The target is a bacterial DUF4399 domain-containing protein, possibly just one domain of it: MAACSGEPAARAVILQPADGDTLGTEVRVVLGAEGVEVVAADGQRVAGRGHHHLFIDTDPTPPGAPIPAGVPGIVHLGTGVGEWTASGLAPGEHRIIAVLAYGDHTPMEGVATDTVRVVVR

The starting binder is an antibody Fv: VH: EVQLVESGAEVKKPGSSVKVSCKASGGSFSYYLYSWVRQAPGQGLEWMGGIIPVTGLTNYAQKFQGRVTITADRSTSTVYMELSGLRSEDTAVYYCARLGFGESDDDEDLWGRGTLVTVSS VL: QSVLTQPPSASGTPGQRVTISCSGSSSNIGRYDVYWYQQLPGTAPKLLIYRNNNRPSGVPDRFSGSKSGTSASLAISGLRSEDEADYYCATWDKSTPTVVFGGGTKLTVL

A model of the two together, with the target as the first chain:
Amino acid sequence: MAACSGEPAARAVILQPADGDTLGTEVRVVLGAEGVEVVAADGQRVAGRGHHHLFIDTDPTPPGAPIPAGVPGIVHLGTGVGEWTASGLAPGEHRIIAVLAYGDHTPMEGVATDTVRVVVR
Amino acid sequence: EVQLVESGAEVKKPGSSVKVSCKASGGSFSYYLYSWVRQAPGQGLEWMGGIIPVTGLTNYAQKFQGRVTITADRSTSTVYMELSGLRSEDTAVYYCARLGFGESDDDEDLWGRGTLVTVSS
Amino acid sequence: QSVLTQPPSASGTPGQRVTISCSGSSSNIGRYDVYWYQQLPGTAPKLLIYRNNNRPSGVPDRFSGSKSGTSASLAISGLRSEDEADYYCATWDKSTPTVVFGGGTKLTVL
Repeated sequence: MAACSGEPAARAVILQPADGDTLGTEVRVVLGAEGVEVVAADGQRVAGRGHHHLFIDTDPTPPGAPIPAGVPGIVHLGTGVGEWTASGLAPGEHRIIAVLAYGDHTPMEGVATDTVRVVVR
Repeated sequence: EVQLVESGAEVKKPGSSVKVSCKASGGSFSYYLYSWVRQAPGQGLEWMGGIIPVTGLTNYAQKFQGRVTITADRSTSTVYMELSGLRSEDTAVYYCARLGFGESDDDEDLWGRGTLVTVSS
Repeated sequence: QSVLTQPPSASGTPGQRVTISCSGSSSNIGRYDVYWYQQLPGTAPKLLIYRNNNRPSGVPDRFSGSKSGTSASLAISGLRSEDEADYYCATWDKSTPTVVFGGGTKLTVL
């Protein structure tokens, strides 16, 4: 059985915060993408094009279903922006997962997610 | 521009059922949480339940368990609320709402103008 | 009986500052952002404050929100007669899991 040979060609990236950071009550999240062009959501599934979502203290939507809106902990960045400031997080540990999705808000298959854990004081 | 339009006012007898519709127009329908909120005369707002149309997942407030059924028709972008076993205490304005408790870089919060259901003998 | 407790009424005179409290628990306000709604007589509720302390476009800056621990507060400075309305707090509750509203506060401008 061959060992995993490296990172996926395409992935979501959390540029800030760094894993293990201790932060104040406003947490600025800065996002990037590798192998994916970040565009505004347009309702379409186009290979290699997507937009950012964040899952804060909740598990990501599996591929094959649209990411729900109006649900606590799920952030839609449908205009194609690459940053978001979370406020009002309780003190303690928080998990932030970045997911790229097609224009129809379905997670992109074959595109890796990124995860950080931070401490809010 | 997104609008929520409820069906018209109804007068019902005790013991019967009512089914109110809410049509969403403009924009995406399937992945938002849609809620039903009622308000009896002179009383506060009461969340009854909600649905995410793409998954069909529903939540109901415990007070309404067993009497309320919320459904969605994705082909017509319509959410329904059916309340059975009507009593005079069910006389209220019934609102359809898309509550923006998730986070988004889009405008989130929408309310219909409400539908009066009167239960009288 | 509401999961979120608000005073049933509040009052003030024009120009004063009034606060409306919203008390919850660790399963709701202690975990999730708080939203405030204004309801003028005969109308649907209108979002006034979102995510604890943010105002939608068109809401005057004399309205402000805050949250500490398991409690939230709405403040109205420079009180005006048109502020006479019902005010509701709302949030998610993990234990049910549902949306919960406060019982509402009727604000009277004297």

Residues are numbered sequentially along each chain. Binder residues are marked heavy or light, and unmarked ones belong to the target. Every structure and every effect on binding described here is predicted by computer, not measured.

The site combines a proline-rich loop, P66 to P72, with the strand I74 to H76, the following loop through T79, and nearby W84 and H105. Heavy CDR-H1 and CDR-H2 meet the first loop around P68 and A69, heavy CDR-H3 runs along the strand, and the light chain reaches P72. The starting design is the first lead.

What does heavy G102D/E103A do? Heavy G102 grazes G70 through P72 and I74, while heavy E103 forms backbone hydrogen bonds with I74 and H76 and lies against V75 and W84.

Result: Predicted affinity decreases sharply, and the model cannot place the antibody reliably. Aspartate may crowd a spot suited to glycine, though the swaps are not separated here.

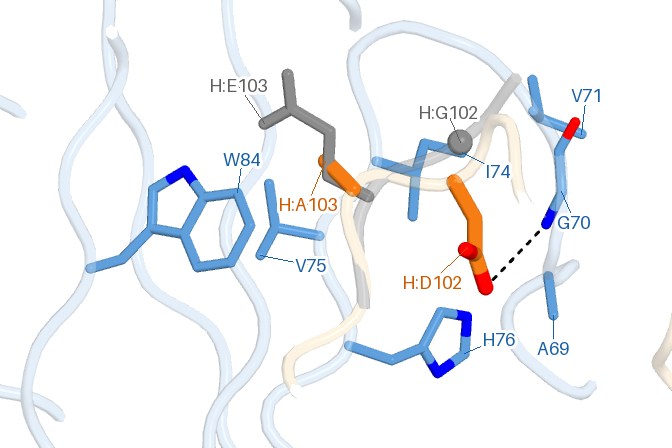
Heavy G102D/E103A near G70, I74, H76 and W84, with old side chains in gray, new ones in orange and target residues in blue. The close-ups each come from a single predicted structure, whose polar contacts are dashed; a bond that most other predictions lack is treated as absent in the text.

How does heavy Y32L/E103D fare? Heavy Y32 rests against A69, and heavy E103 lines the strand beside V75 and W84.

Result: The pair is expected to hurt badly, and no dependable binding arrangement emerges. Losing the ring could loosen CDR-H1, or the shorter aspartate could bring its charge too close to the paired backbones.

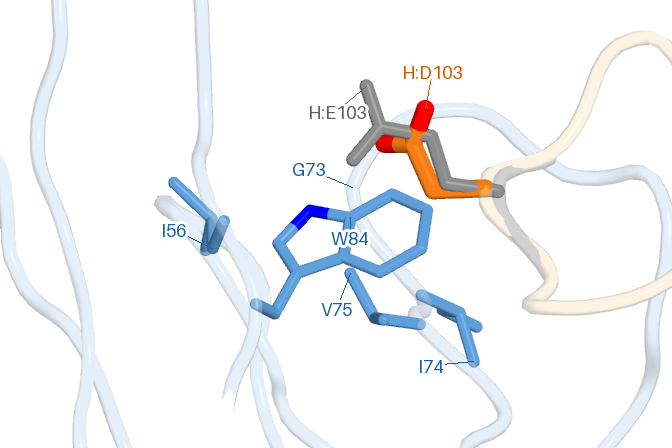
Heavy E103D beside I74, V75 and W84.

What happens with heavy G102S alone? The glycine just skims the target where the proline-rich loop enters the strand.

Result: The modelled interface deteriorates, and the antibody's position becomes uncertain. Since even serine is costly, this spot probably needs glycine's small size or backbone freedom, which would also fit the first round.

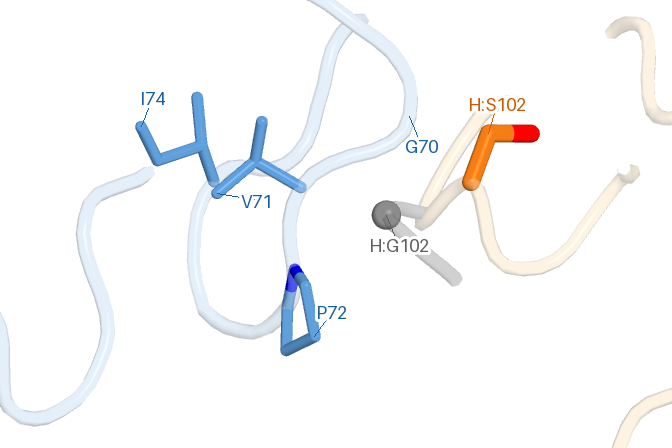
Heavy G102S with G70, V71, P72 and I74.

Where does heavy L33D/D105I lead? Heavy L33 shares a backbone hydrogen bond with A69. Heavy D105 pairs with the H76 backbone, touches L77, and hydrogen-bonds to T79 and to the backbone of G78 and T79.

Result: A large decrease in affinity is predicted, with no trustworthy model of the complex. Isoleucine cannot replace aspartate's side-chain hydrogen bonds, and a charge at heavy 33 may be poorly accommodated. Either could be responsible.

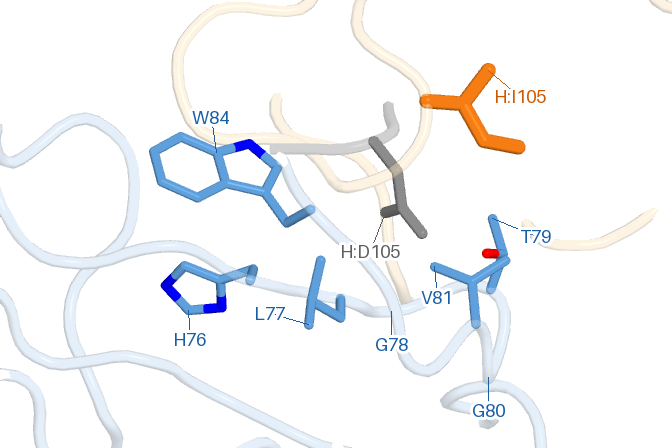
Heavy D105I among H76, L77, G78 and T79.

What about heavy T55Y? This CDR-H2 threonine has no lasting contact with the target.

Result: The modelled interface improves greatly, and heavy T55Y joins the current lead. The tyrosine lies against A65 and P68 and hydrogen-bonds to the P66 backbone, while heavy V54 loses touch with P66. Aromatic rings sit well on proline, and this longer side chain probably claims surface that threonine cannot reach.

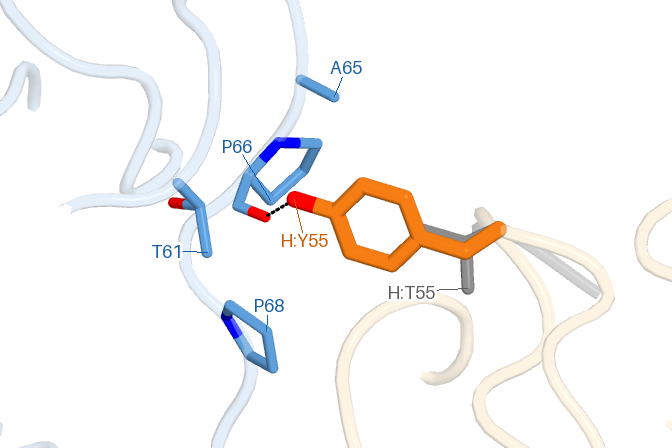
Heavy T55Y near A65, P66 and P68.

How does heavy Y31H compare with the current lead? Heavy Y31 covers P66 through A69, forms a backbone hydrogen bond with A69, and both touches and hydrogen-bonds to H105.

Result: Predicted affinity is essentially unchanged, and the swap is not kept. Histidine retains the loop contacts and the A69 bond but lets go of H105, suggesting that the hydrogen bond to H105 adds little.

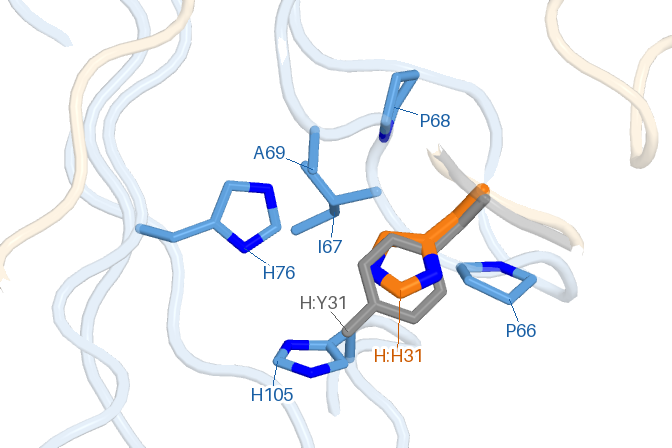
Heavy Y31H with P66 through A69 and H105.

What comes of heavy Y31Q/Y55E? Both tyrosines sit on the proline-rich loop, heavy Y31 along P66 to A69 and heavy Y55 at A65, P66 and P68.

Result: These swaps are expected to hurt, and the antibody docks differently. Heavy Q31 moves to L77 and T79, hydrogen-bonding to the latter. Heavy E55 meets A41 and G78 and hydrogen-bonds to H76 and H105. Two flexible polar side chains apparently cannot hold the largely nonpolar loop.

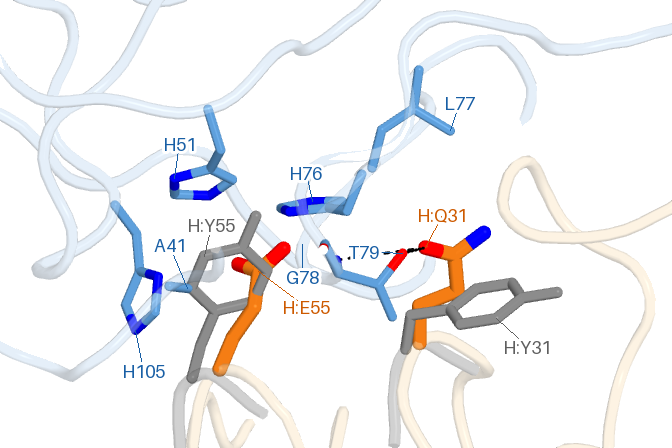
Heavy Y55E/Y31Q near H76, L77, T79 and H105, with the old binder laid onto the new pose.

What follows from heavy Y31L/light W92V? Heavy Y31 spans the loop and H105, and light W92 leans on P72.

Result: Predicted affinity decreases. Heavy L31 keeps P66, H105 and the A69 backbone bond but gives up I67 and P68, and heavy Y55 slips off A65. Light V92 still reaches P72. Both replacements are smaller, so thinner coverage of the prolines is a plausible cause.

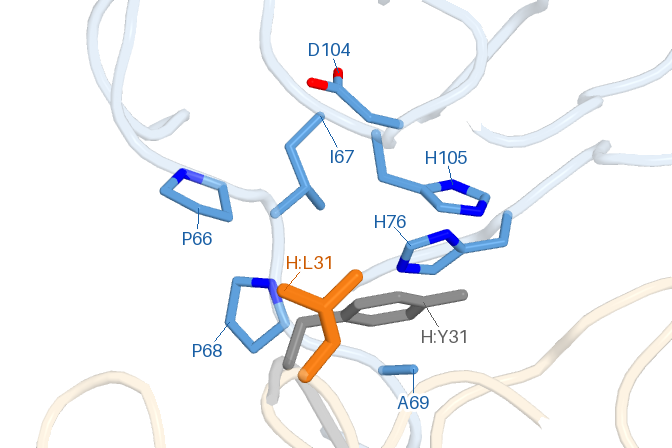
Heavy Y31L beside P66, P68, A69 and H105.

What is the effect of heavy Y55K/light Y32N? Heavy Y55 engages A65, P66 and P68, while light Y32 sits against P72.

Result: The modelled interface deteriorates severely, leaving no convincing placement. Each swap takes an aromatic ring away from a proline, and lysine and asparagine are probably poor substitutes on such surfaces. Their separate costs are unknown.

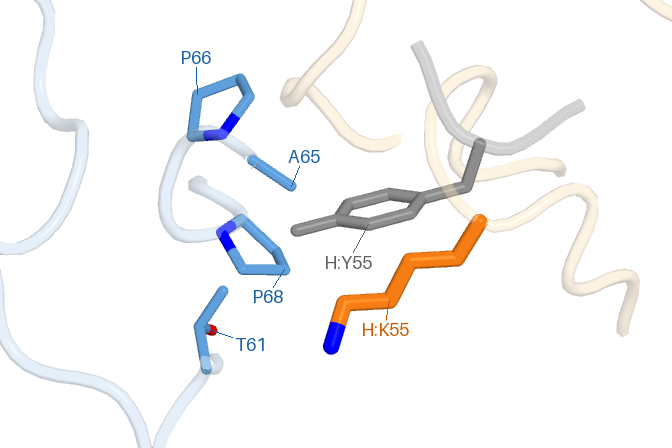
Heavy Y55K near A65, P66 and P68.

And heavy Y31L/light R51Y? Heavy Y31 lies across P66 to A69 and H105, and light R51 contacts W84.

Result: The combination is expected to hurt. Light Y51 leaves W84 and only brushes S87, possibly sacrificing a favorable meeting of arginine with an aromatic ring. Heavy L31 again covers less of the loop, and heavy Y55 again loses A65. That repetition casts suspicion on the leucine, though it is never tested alone.

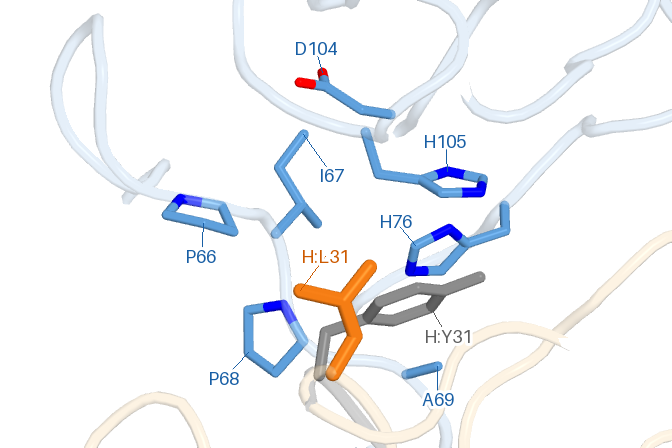
Heavy Y31L with P66, I67, P68, A69 and H105.

What does heavy F101H change? The phenylalanine makes only glancing contact with G70, V71 and P72.

Result: Affinity is predicted to decrease. Heavy H101 still skims G70 and P72, and light N52 gains a hydrogen bond to S87. However, backbone bonds disappear between heavy G102 and G70 and between heavy E103 and I74. Phenylalanine may matter mainly by holding CDR-H3 in shape for its neighbors.

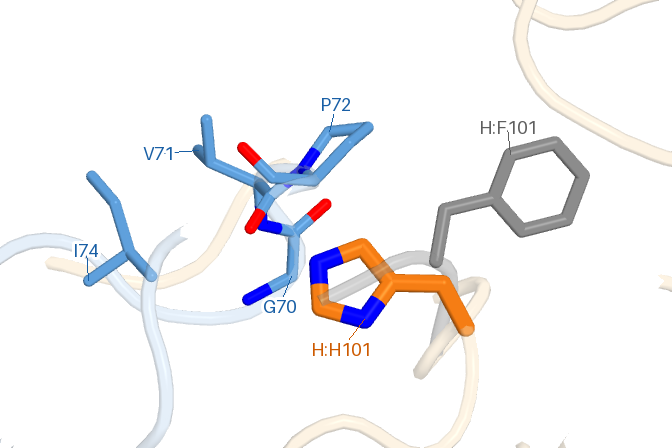
Heavy F101H next to G70, V71 and P72.

How does light W92M play out? The tryptophan's target contact is P72.

Result: The modelled interface deteriorates. Methionine still touches P72, but light Y32 no longer does, and heavy G102 loses its backbone bond to G70. The broad, rigid ring probably organizes this corner in a way that neither methionine nor the earlier valine can.

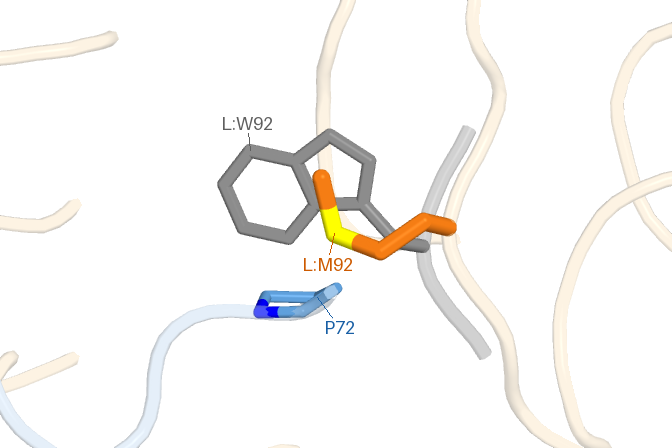
Light W92M beside P72.

What happens with heavy Y31N/Y55F? Heavy Y31 contacts the loop and H105, and heavy Y55 combines contact at A65 and P68 with a hydrogen bond to the P66 backbone.

Result: Predicted affinity decreases steeply. Heavy F55 keeps A65 and P68 but, lacking a hydroxyl, loses the hydrogen bond. Heavy N31 touches P66 and bonds to the I67 and A69 backbones, but leaves P68 and H105. Heavy I52 also leaves P68, while heavy V54 regains P66. The missing hydroxyl and the barer P68 may both contribute.

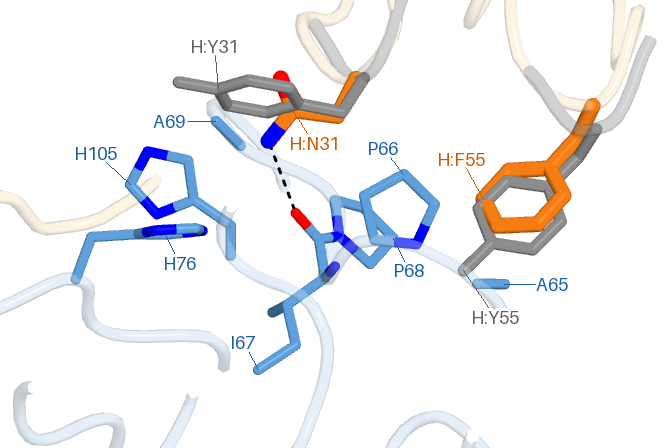
Heavy Y31N/Y55F around A65 through A69 and H105.

What does heavy Y31I/E103H bring? Heavy Y31 stretches from P66 to A69 and H105, and heavy E103 pairs with the strand while touching V75 and W84.

Result: The pair is expected to help, and both swaps enter the current lead. Heavy I31 keeps A69, backbone bond included, and H105, while heavy V54 picks up P66. Heavy H103 makes the same contacts as the glutamate. The contacts do not clearly explain the gain, though removing a charge from the very acidic CDR-H3 may be favorable.

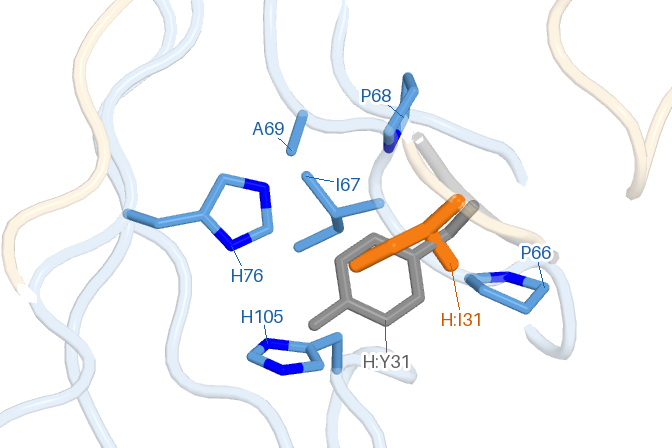
Heavy Y31I near P68, A69 and H105.

What about heavy G100E/H103G? Heavy G100 lightly brushes G70. Heavy H103 bonds to the I74 and H76 backbones and lies against V75 and W84.

Result: Predicted affinity increases, and the current lead takes both swaps. Heavy E100 still only grazes G70. Heavy G103 keeps the backbone bonds without the V75 and W84 contacts, heavy D105 gains V81, and heavy Y55 loses A65. Glycine may let CDR-H3 settle more closely, but neither swap can be credited alone.

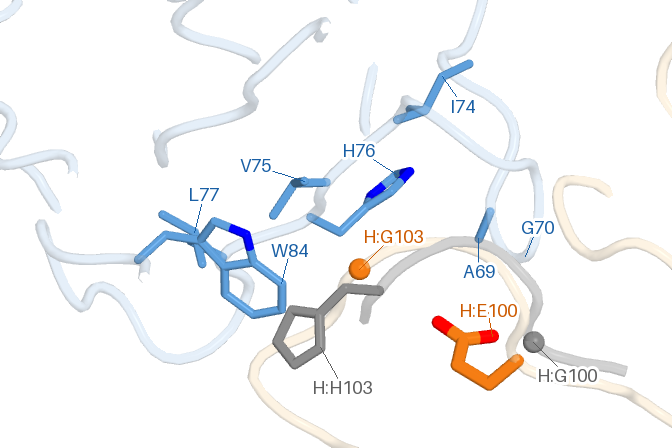
Heavy H103G/G100E near G70, I74, V75, H76 and W84.

What comes of heavy I31Y/G103E, which restores two starting residues? Heavy I31 contacts A69 and H105, and heavy G103 holds the strand through its backbone.

Result: The modelled interface deteriorates markedly, and neither swap is kept. Yet heavy Y31 recovers P66, P68 and its H105 hydrogen bond, heavy E103 touches V75 and hydrogen-bonds to W84, and heavy Y55 regains A65 and P68. These contacts do not account for the loss. One possibility is repulsion between heavy E103 and the newly added heavy E100.

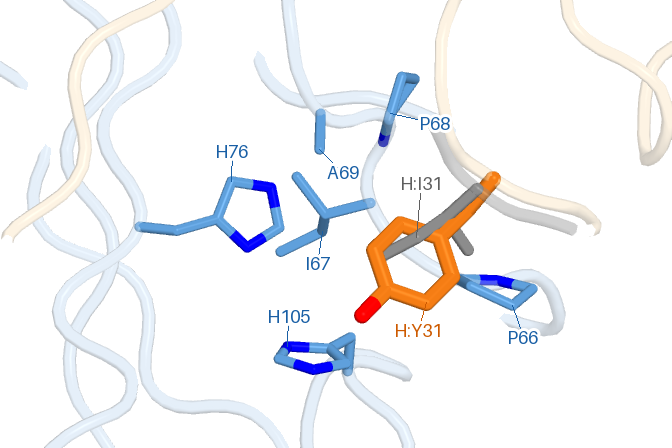
Heavy I31Y with P66, P68, A69 and H105.

The best design overall carries heavy Y31I/T55Y/G100E/E103G. Its interface is confidently modelled, and its predicted binding is far better than at the start: VH: EVQLVESGAEVKKPGSSVKVSCKASGGSFSIYLYSWVRQAPGQGLEWMGGIIPVYGLTNYAQKFQGRVTITADRSTSTVYMELSGLRSEDTAVYYCARLEFGGSDDDEDLWGRGTLVTVSS VL: QSVLTQPPSASGTPGQRVTISCSGSSSNIGRYDVYWYQQLPGTAPKLLIYRNNNRPSGVPDRFSGSKSGTSASLAISGLRSEDEADYYCATWDKSTPTVVFGGGTKLTVL

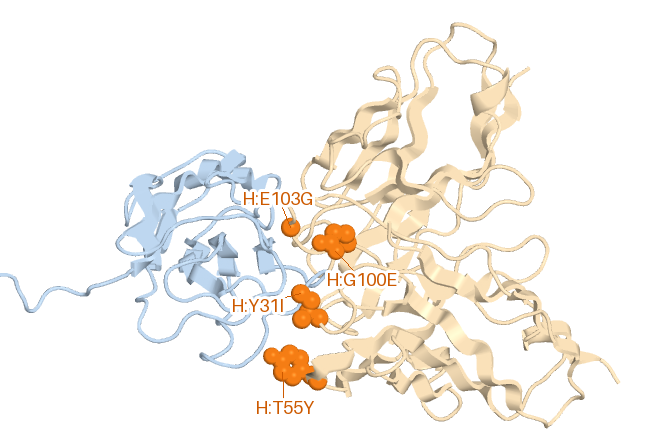
The whole final complex, with the target in pale blue, the binder in pale orange and side chains that differ from the start as orange spheres.

What does this target want from a binder? The predictions favor backbone pairing, with heavy 31 and 33 at A69, and heavy 103 and 105 along I74 and H76. They favor tyrosine at heavy 55, offering a ring for the proline-rich loop and a hydroxyl for the P66 backbone. Around P72 they prefer heavy F101, heavy G102 and light W92. Heavy D105 at G78 and T79, light Y32 at P72 and light R51 at W84 also look worth keeping, though each is changed only alongside another swap.

Heavy 31 accepts tyrosine or histidine, and heavy 103 needs no side chain in the best design, where isoleucine at heavy 31 accompanies heavy E100 and G103. The predictions argue against a side chain at heavy 102, flexible polar or charged residues in place of the rings on the prolines, and possibly acids at both heavy 100 and 103. Extra contacts alone do not guarantee better predicted binding.